User: A tryptophan sits in a loop at the binding site of this target, a C1q domain-containing protein from sordariomyceta. How does an 80-residue minibinder fit around it?

Target: MATVVPVTVNYEINQPSEGQYEVNQVAPEEPAQLNSGNRKEFSFDVKIFSCVGYYDPDTKTIGVYPKILGQQIGDGYAAGLDTGLQIQLALAVYNGSVRFNKVGNELKVYLHLKPLLPWGDSINYEGTVLHL

Starting binder: EYEFDAEEYAVFPLDLDNEEALDEFIKQAMIQMKMESKAKSGNFNLTRDKNGRPSSITDVETGKKVIFRYEGNTIFVFKV

In silico complex, binder last:
């Protein structure tokens, strides 16, 4: 059973003048800093979604810091390597999940996002972020 | 000019007498355009047709445009 956590993102839309709109992502929580040492770090970038993270072989934990449009969402999330991590994503106009789990000697990621509006494109990605 | 070379379109049913629903749809369209630009956008210009309904959204930074046309309780969306 994987560790499952939810995350959301919100937008603020301002109209400074007639016909003119400003769309801003609501400020995220302060990002946690990746600690160095014996950790193996990873990152990946798939369209609107990106992530930085680590594997700590001393504690056998993974940590991830998901981002939308390069801006961290949430506080950072961690799970045991053998447990795995699934982040449920409610991203204003996309819904879905990203999952991290061990398969053999690899840490794999599975990203699925479905648009709420009919002209948007689904985002689906499967890959390896670390060779353990 | 409704005359434009659109690369794709979509059909979106909506109760057009519900002003809040149309307003929410337009806000969501702007958010989606911002996401599709990978944060290169955030400023949009909205035009309206003679009936006061949104007719286009233009990303001021990239120039990309989405056009709306209305027929019955249906919104036709074109990317230009």
């Amino acid at each position: 059973m994987a560790t499952v956590v939810p995350v959301t993102v919100n937008y603020e839309i301002n109209q400074p003048s007639e016909g003119q709109y400003e769309v801003n992502q609501v400020a995220p929580e302060e990002p946690a800093q990746l600690n160095s040492g014996n950790r193996k770090e990873f990152s990946f970038d798939v369209k609107i979604f990106s992530c930085v993270g680590y594997y700590d072989p001393d504690t056998k934990t993974i940590g991830v810091y998901p981002k939308i449009l390069g801006q961290q969402i949430g506080d950072g999330y961690a799970a045991g390597l053998d447990t795995g991590l699934q982040i449920q994503l409610a991203l204003a106009v996309y819904n879905g999940s990203v999952r991290f789990n061990k398969v053999g000697n690899e840490l794999k990621v599975y990203l699925h996002l479905k648009p709420l509006l009919p002209w948007g494109d689904s985002i689906n990605y499967e890959g390896t972020v670390l060779h353990l | 000019e409704y005359e434009f070379d659109a690369e794709e379109y979509a059909v979106f049913p909506l109760d057009l007498d519900n002003e809040e629903a149309l307003d929410e749809f337009i806000k969501q369209a702007m958010i989606q355009m911002k996401m599709e630009s990978k944060a290169k956008s955030g400023n949009f210009n909205l035009t309206r047709d003679k009936n006061g309904r949104p007719s286009s959204i233009t990303d001021v930074e990239t120039g990309k445009k989405v056009i709306f046309r209305y027929e019955g309780n249906t919104i036709f969306v074109f990317k230009v």

Expert: That tryptophan, W119, lies against the binder's first helix and nearby strands. The helix also covers a hydrophobic target patch that includes Y11, V93 and L117, while the binder's second strand forms backbone hydrogen bonds with target G19, Y21 and V23. All structures and binding outcomes here are computed, not measured. Each mutant is compared with the template, the best design so far.

User: What does V to M at binder position 77 do?

Expert: Predicted affinity falls sharply. V77, in the binder's fifth strand, rests against target W119, and the mutant has no reliable pose. Methionine may be too long for that space.

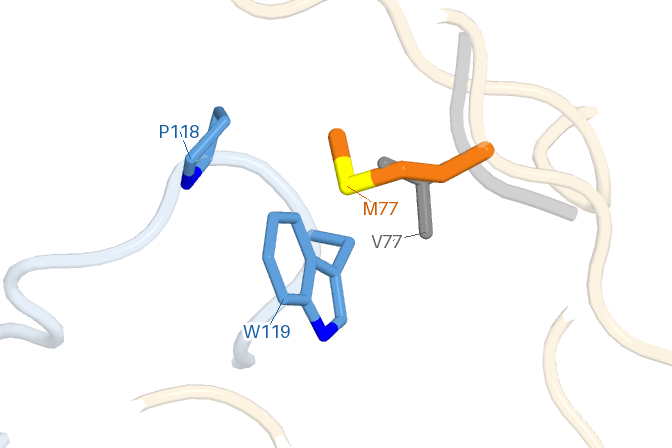
V to M at position 77, overlaid on the template's pose, with the old side chain gray, the new one orange and target P118 and W119 blue. Each close-up shows one of several predicted models, with close polar atoms joined by dashes; some don't hold up in repeat predictions, and the text doesn't count them.

User: And A to L at position 39?

Expert: Computed binding goes far down. This loop alanine only grazes target L69, and the leucine mutant cannot be placed with confidence. Crowding is one possible cause.

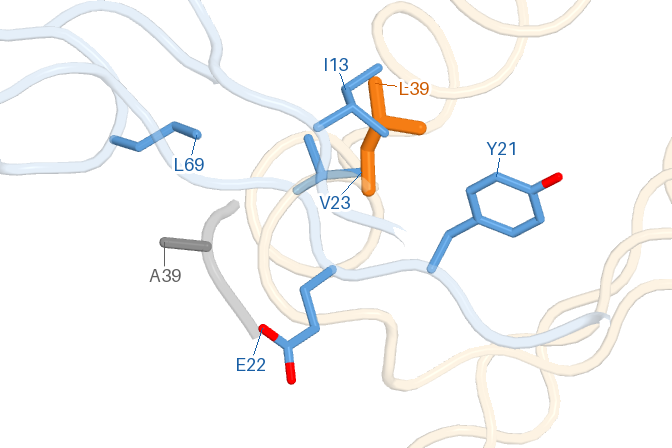
A to L at position 39, overlaid on the template's pose near target V23 and L69.

User: What about I to Y at position 31?

Expert: Predicted binding is reduced. The helix isoleucine nestles among target Y11, I13 and V93. The mutant's placement is uncertain, but a large ring with a hydroxyl may fit poorly there.

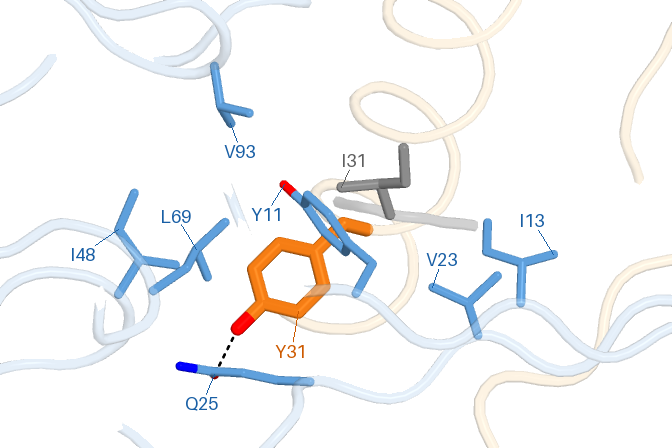
I to Y at position 31, with target Y11, I13 and V93.

User: How does M to A at position 35 fare?

Expert: The modelled interface deteriorates. From the helix, methionine reaches target Y11, I48, L91, V93 and Y94. Alanine probably leaves that hydrophobic space unfilled, though there is no dependable pose to confirm it.

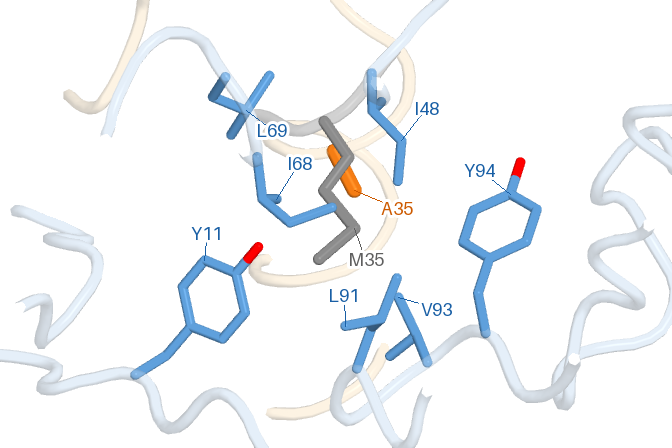
M to A at position 35, with target Y11, I48, L91, V93 and Y94.

User: What happens with K to Y at position 34?

Expert: Predicted affinity rises, and this mutant becomes the template. The helix lysine touches target Y11, V23 and L69 and hydrogen-bonds to the V23 backbone. Tyrosine gives up that bond, keeps those neighbours and adds target N24. Its broad ring may cover the patch well enough to offset some packing lost elsewhere.

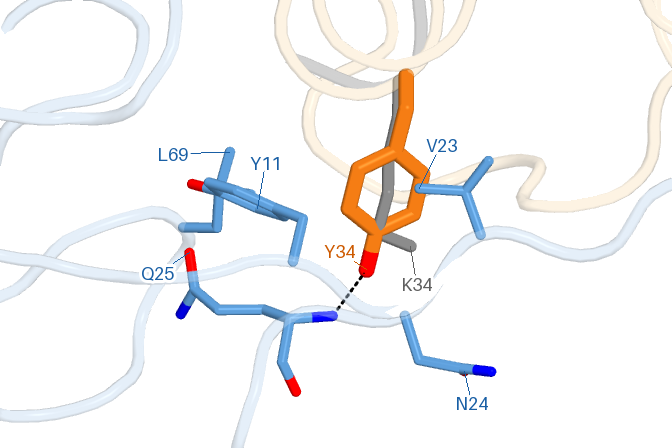
K to Y at position 34, with target Y11, V23, N24 and L69.

User: And L to F at position 46?

Expert: Predicted binding is greatly reduced. This second-strand leucine lies against target Y21 and shares a backbone hydrogen bond with target G19. No trustworthy pose emerges for phenylalanine, whose rigid ring might disturb the strand pairing.

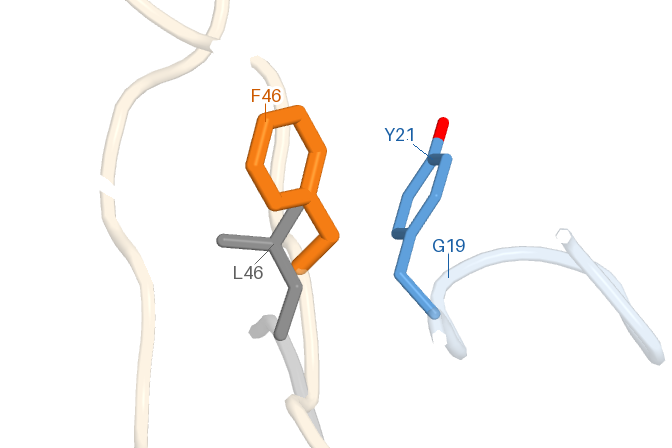
L to F at position 46, with target G19 and Y21.

User: Suppose a mutant combines Q to W at position 28, A to K at 29, N to H at 43 and V to D at 77?

Expert: The modelled interface deteriorates badly. In the template, binder Q28 contacts target V93, L116 and L117, binder A29 and N43 only brush the target, and binder V77 meets target W119. The mutant's pose is unresolved. New charges beside the tryptophan could be costly, but no single mutation can be blamed.

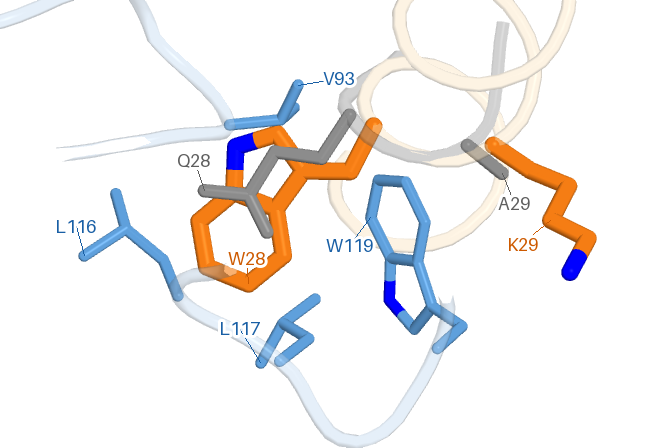
Q to W at position 28 and A to K at 29, with target V93, L116, L117 and W119.

User: What does F to N at position 25 do?

Expert: Computed binding goes down steeply. The helix phenylalanine presses against target L117 and W119, whereas asparagine holds no lasting contact. A small polar amide seems a poor cover for this hydrophobic loop.

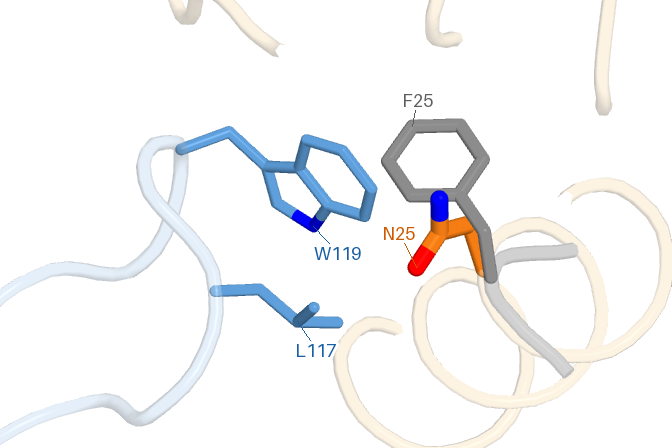
F to N at position 25, with target L117 and W119.

User: How about Y to I at position 34?

Expert: Predicted affinity falls a long way. Tyrosine spans target Y11, V23, N24 and L69, while the isoleucine mutant has no convincing pose. Branching next to the backbone may suit this helix position poorly.

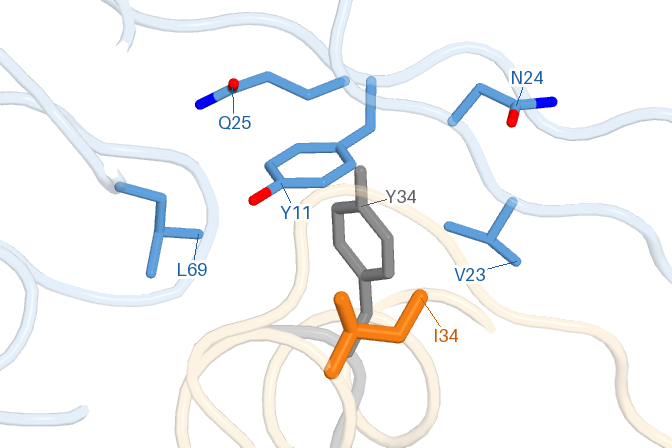
Y to I at position 34, with target Y11, V23, N24 and L69.

User: And Q to L at position 32?

Expert: The modelled interface improves, so L32 joins Y34 in the template. Glutamine meets target V93 and L117 from the helix. Leucine keeps both and adds target Y94, W119 and G120. A nonpolar side chain likely matches these surroundings better than an amide, which needs hydrogen-bond partners.

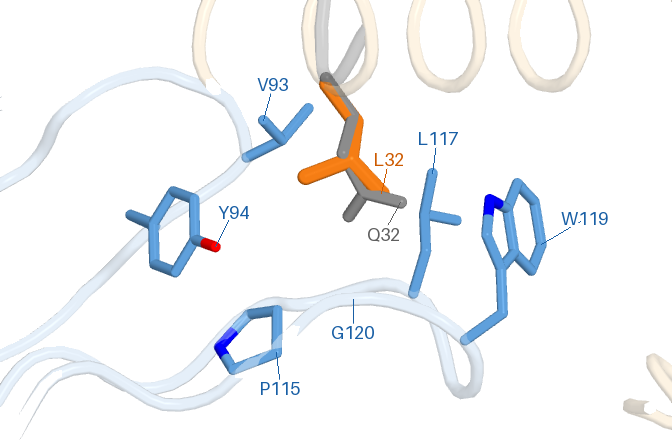
Q to L at position 32, with target V93, Y94, L117, W119 and G120.

User: What comes of F to Y at position 25, Q to R at 28, E to L at 36 and V to M at 60 together?

Expert: Computed binding goes down. Binder Y25 trades packing against target W119 for a hydrogen bond to it, and binder R28 loses target L117. Binder L36 removes a negative charge near target D121, while loop position 60 still only skims target Q20. The lost packing may outweigh any relief of repulsion, but the effects cannot be separated.

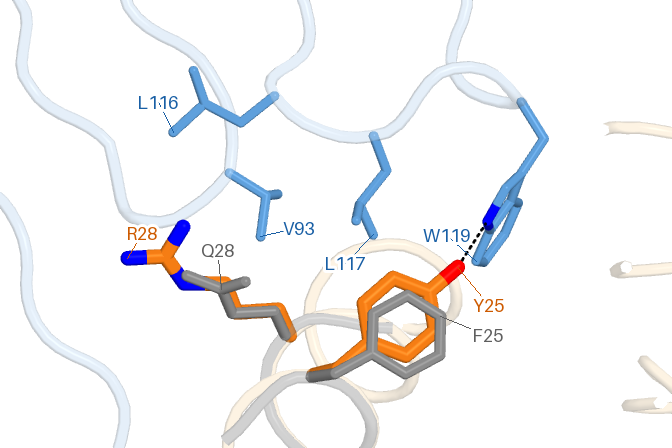
F to Y at position 25 and Q to R at 28, with target V93, L117 and W119.

User: What about N to R at position 43?

Expert: Predicted binding is essentially unchanged, and the template stays. Either side chain on the second strand makes only glancing contact with target Y21 and E22, which may explain the indifference.

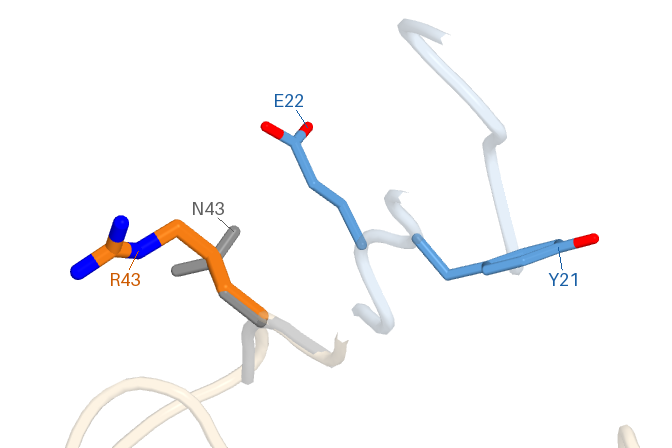
N to R at position 43, with target Y21 and E22.

User: And K to Y at position 38?

Expert: There is a large fall in predicted affinity. The loop lysine lies against target K47, and the mutant cannot be positioned reliably. The contacts do not explain the loss.

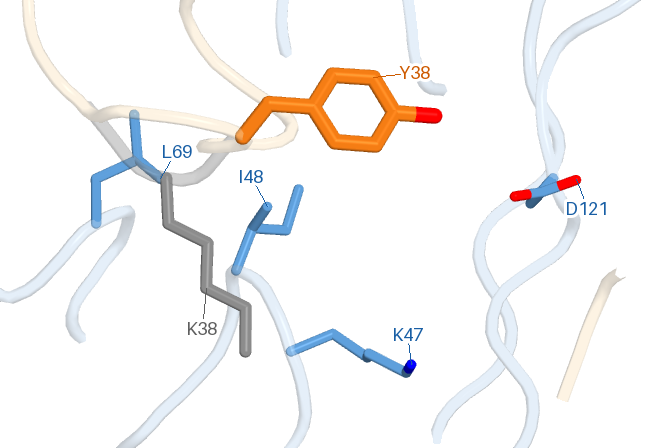
K to Y at position 38, overlaid on the template's pose near target K47, I48, L69 and D121.

User: How does A to M at position 29 fare?

Expert: Predicted binding is reduced. Both side chains touch target W119 from the helix, but with methionine, binder F25 loses target L117 and binder L32 loses target Y94. The extra bulk may displace its neighbours.

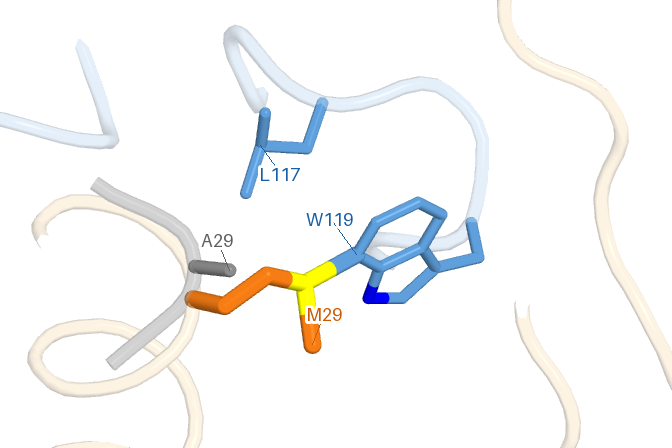
A to M at position 29, with target L117 and W119.

User: What does D to S at position 17 do?

Expert: Computed binding holds about level, so the template keeps aspartate. Neither residue makes sustained contact with the target from this loop.

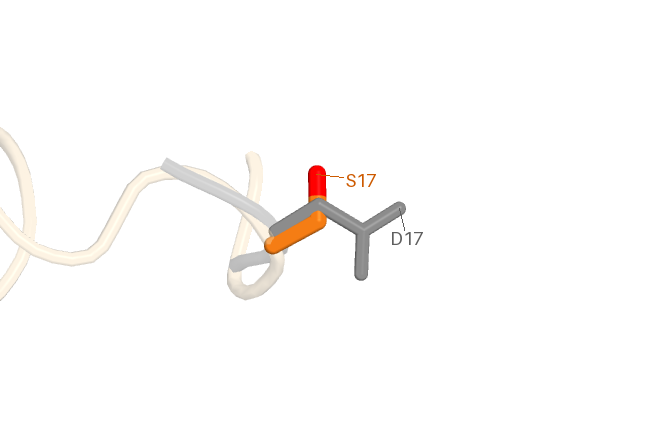
D to S at position 17, with no target residue close enough to draw.

User: And L to V at position 32?

Expert: The modelled interface deteriorates markedly. Valine retains target V93 and L117 but loses Y94, W119 and G120. Being hydrophobic is apparently not enough here without leucine's reach.

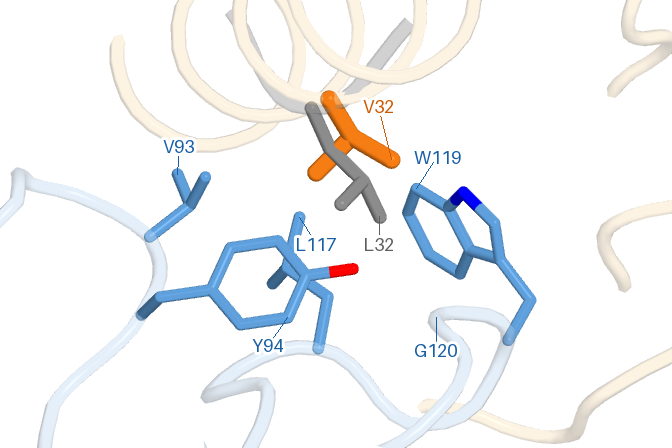
L to V at position 32, with target V93, Y94, L117, W119 and G120.

User: What about combining F to M at position 12, Y to L at 34, K to L at 40 and N to R at 43?

Expert: Predicted affinity rises, and all four mutations enter the template. Binder K40 has no stable contact, whereas L40 reaches from its loop to target Q25, L69 and Q71 and forms a backbone hydrogen bond with Q25. Binder L34 keeps target Y11 and V23 but loses L69. Binder M12, in the first strand, still touches target P118, and binder R43 stays marginal. L40 plausibly extends the strand pairing, but no mutant isolates its effect.

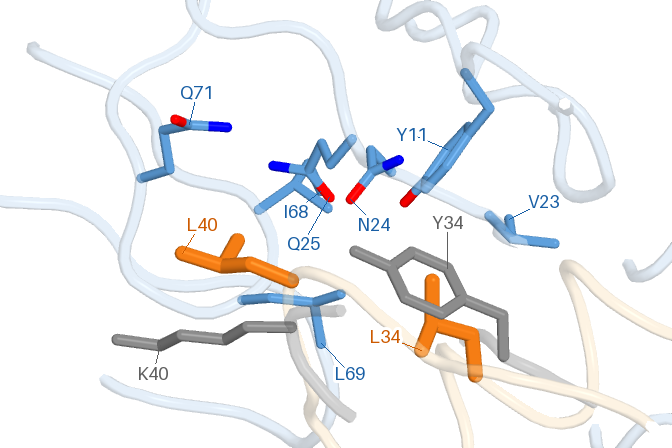
Y to L at position 34 and K to L at 40, with target Y11, V23, Q25, L69 and Q71.

User: Which design is best overall?

Expert: That mutant is, with predicted binding greatly improved over the start. It carries M12, L32, L34, L40 and R43.

Final binder: EYEFDAEEYAVMPLDLDNEEALDEFIKQAMILMLMESKALSGRFNLTRDKNGRPSSITDVETGKKVIFRYEGNTIFVFKV

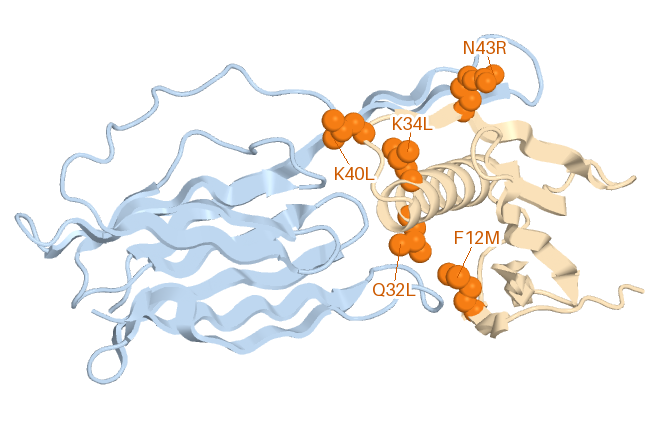
The final complex, with the target pale blue, the binder pale orange and side chains that differ from the start as orange spheres.

User: So what does this target want from a binder?

Expert: The predictions favor a closely fitted hydrophobic helix face beside a paired strand. Around target L117 and W119, that means an aromatic ring at binder position 25, leucine at 32, and small residues at 29 and 77. Over target Y11 and its neighbours, they favor binder I31 and M35, with tyrosine at 34 or, in the final combination, leucine. Binder L40, G42, F44 and L46 supply backbone hydrogen bonds along the target from Q25 to G19, while binder positions 17 and 43 tolerate the single mutations tried.

The predictions argue against added bulk at binder positions 29, 31, 39, 46 and 77, shorter side chains at 25, 32 and 35, isoleucine at 34 and tyrosine at 38. They favor hydrophobic side chains only where length and shape match the space available.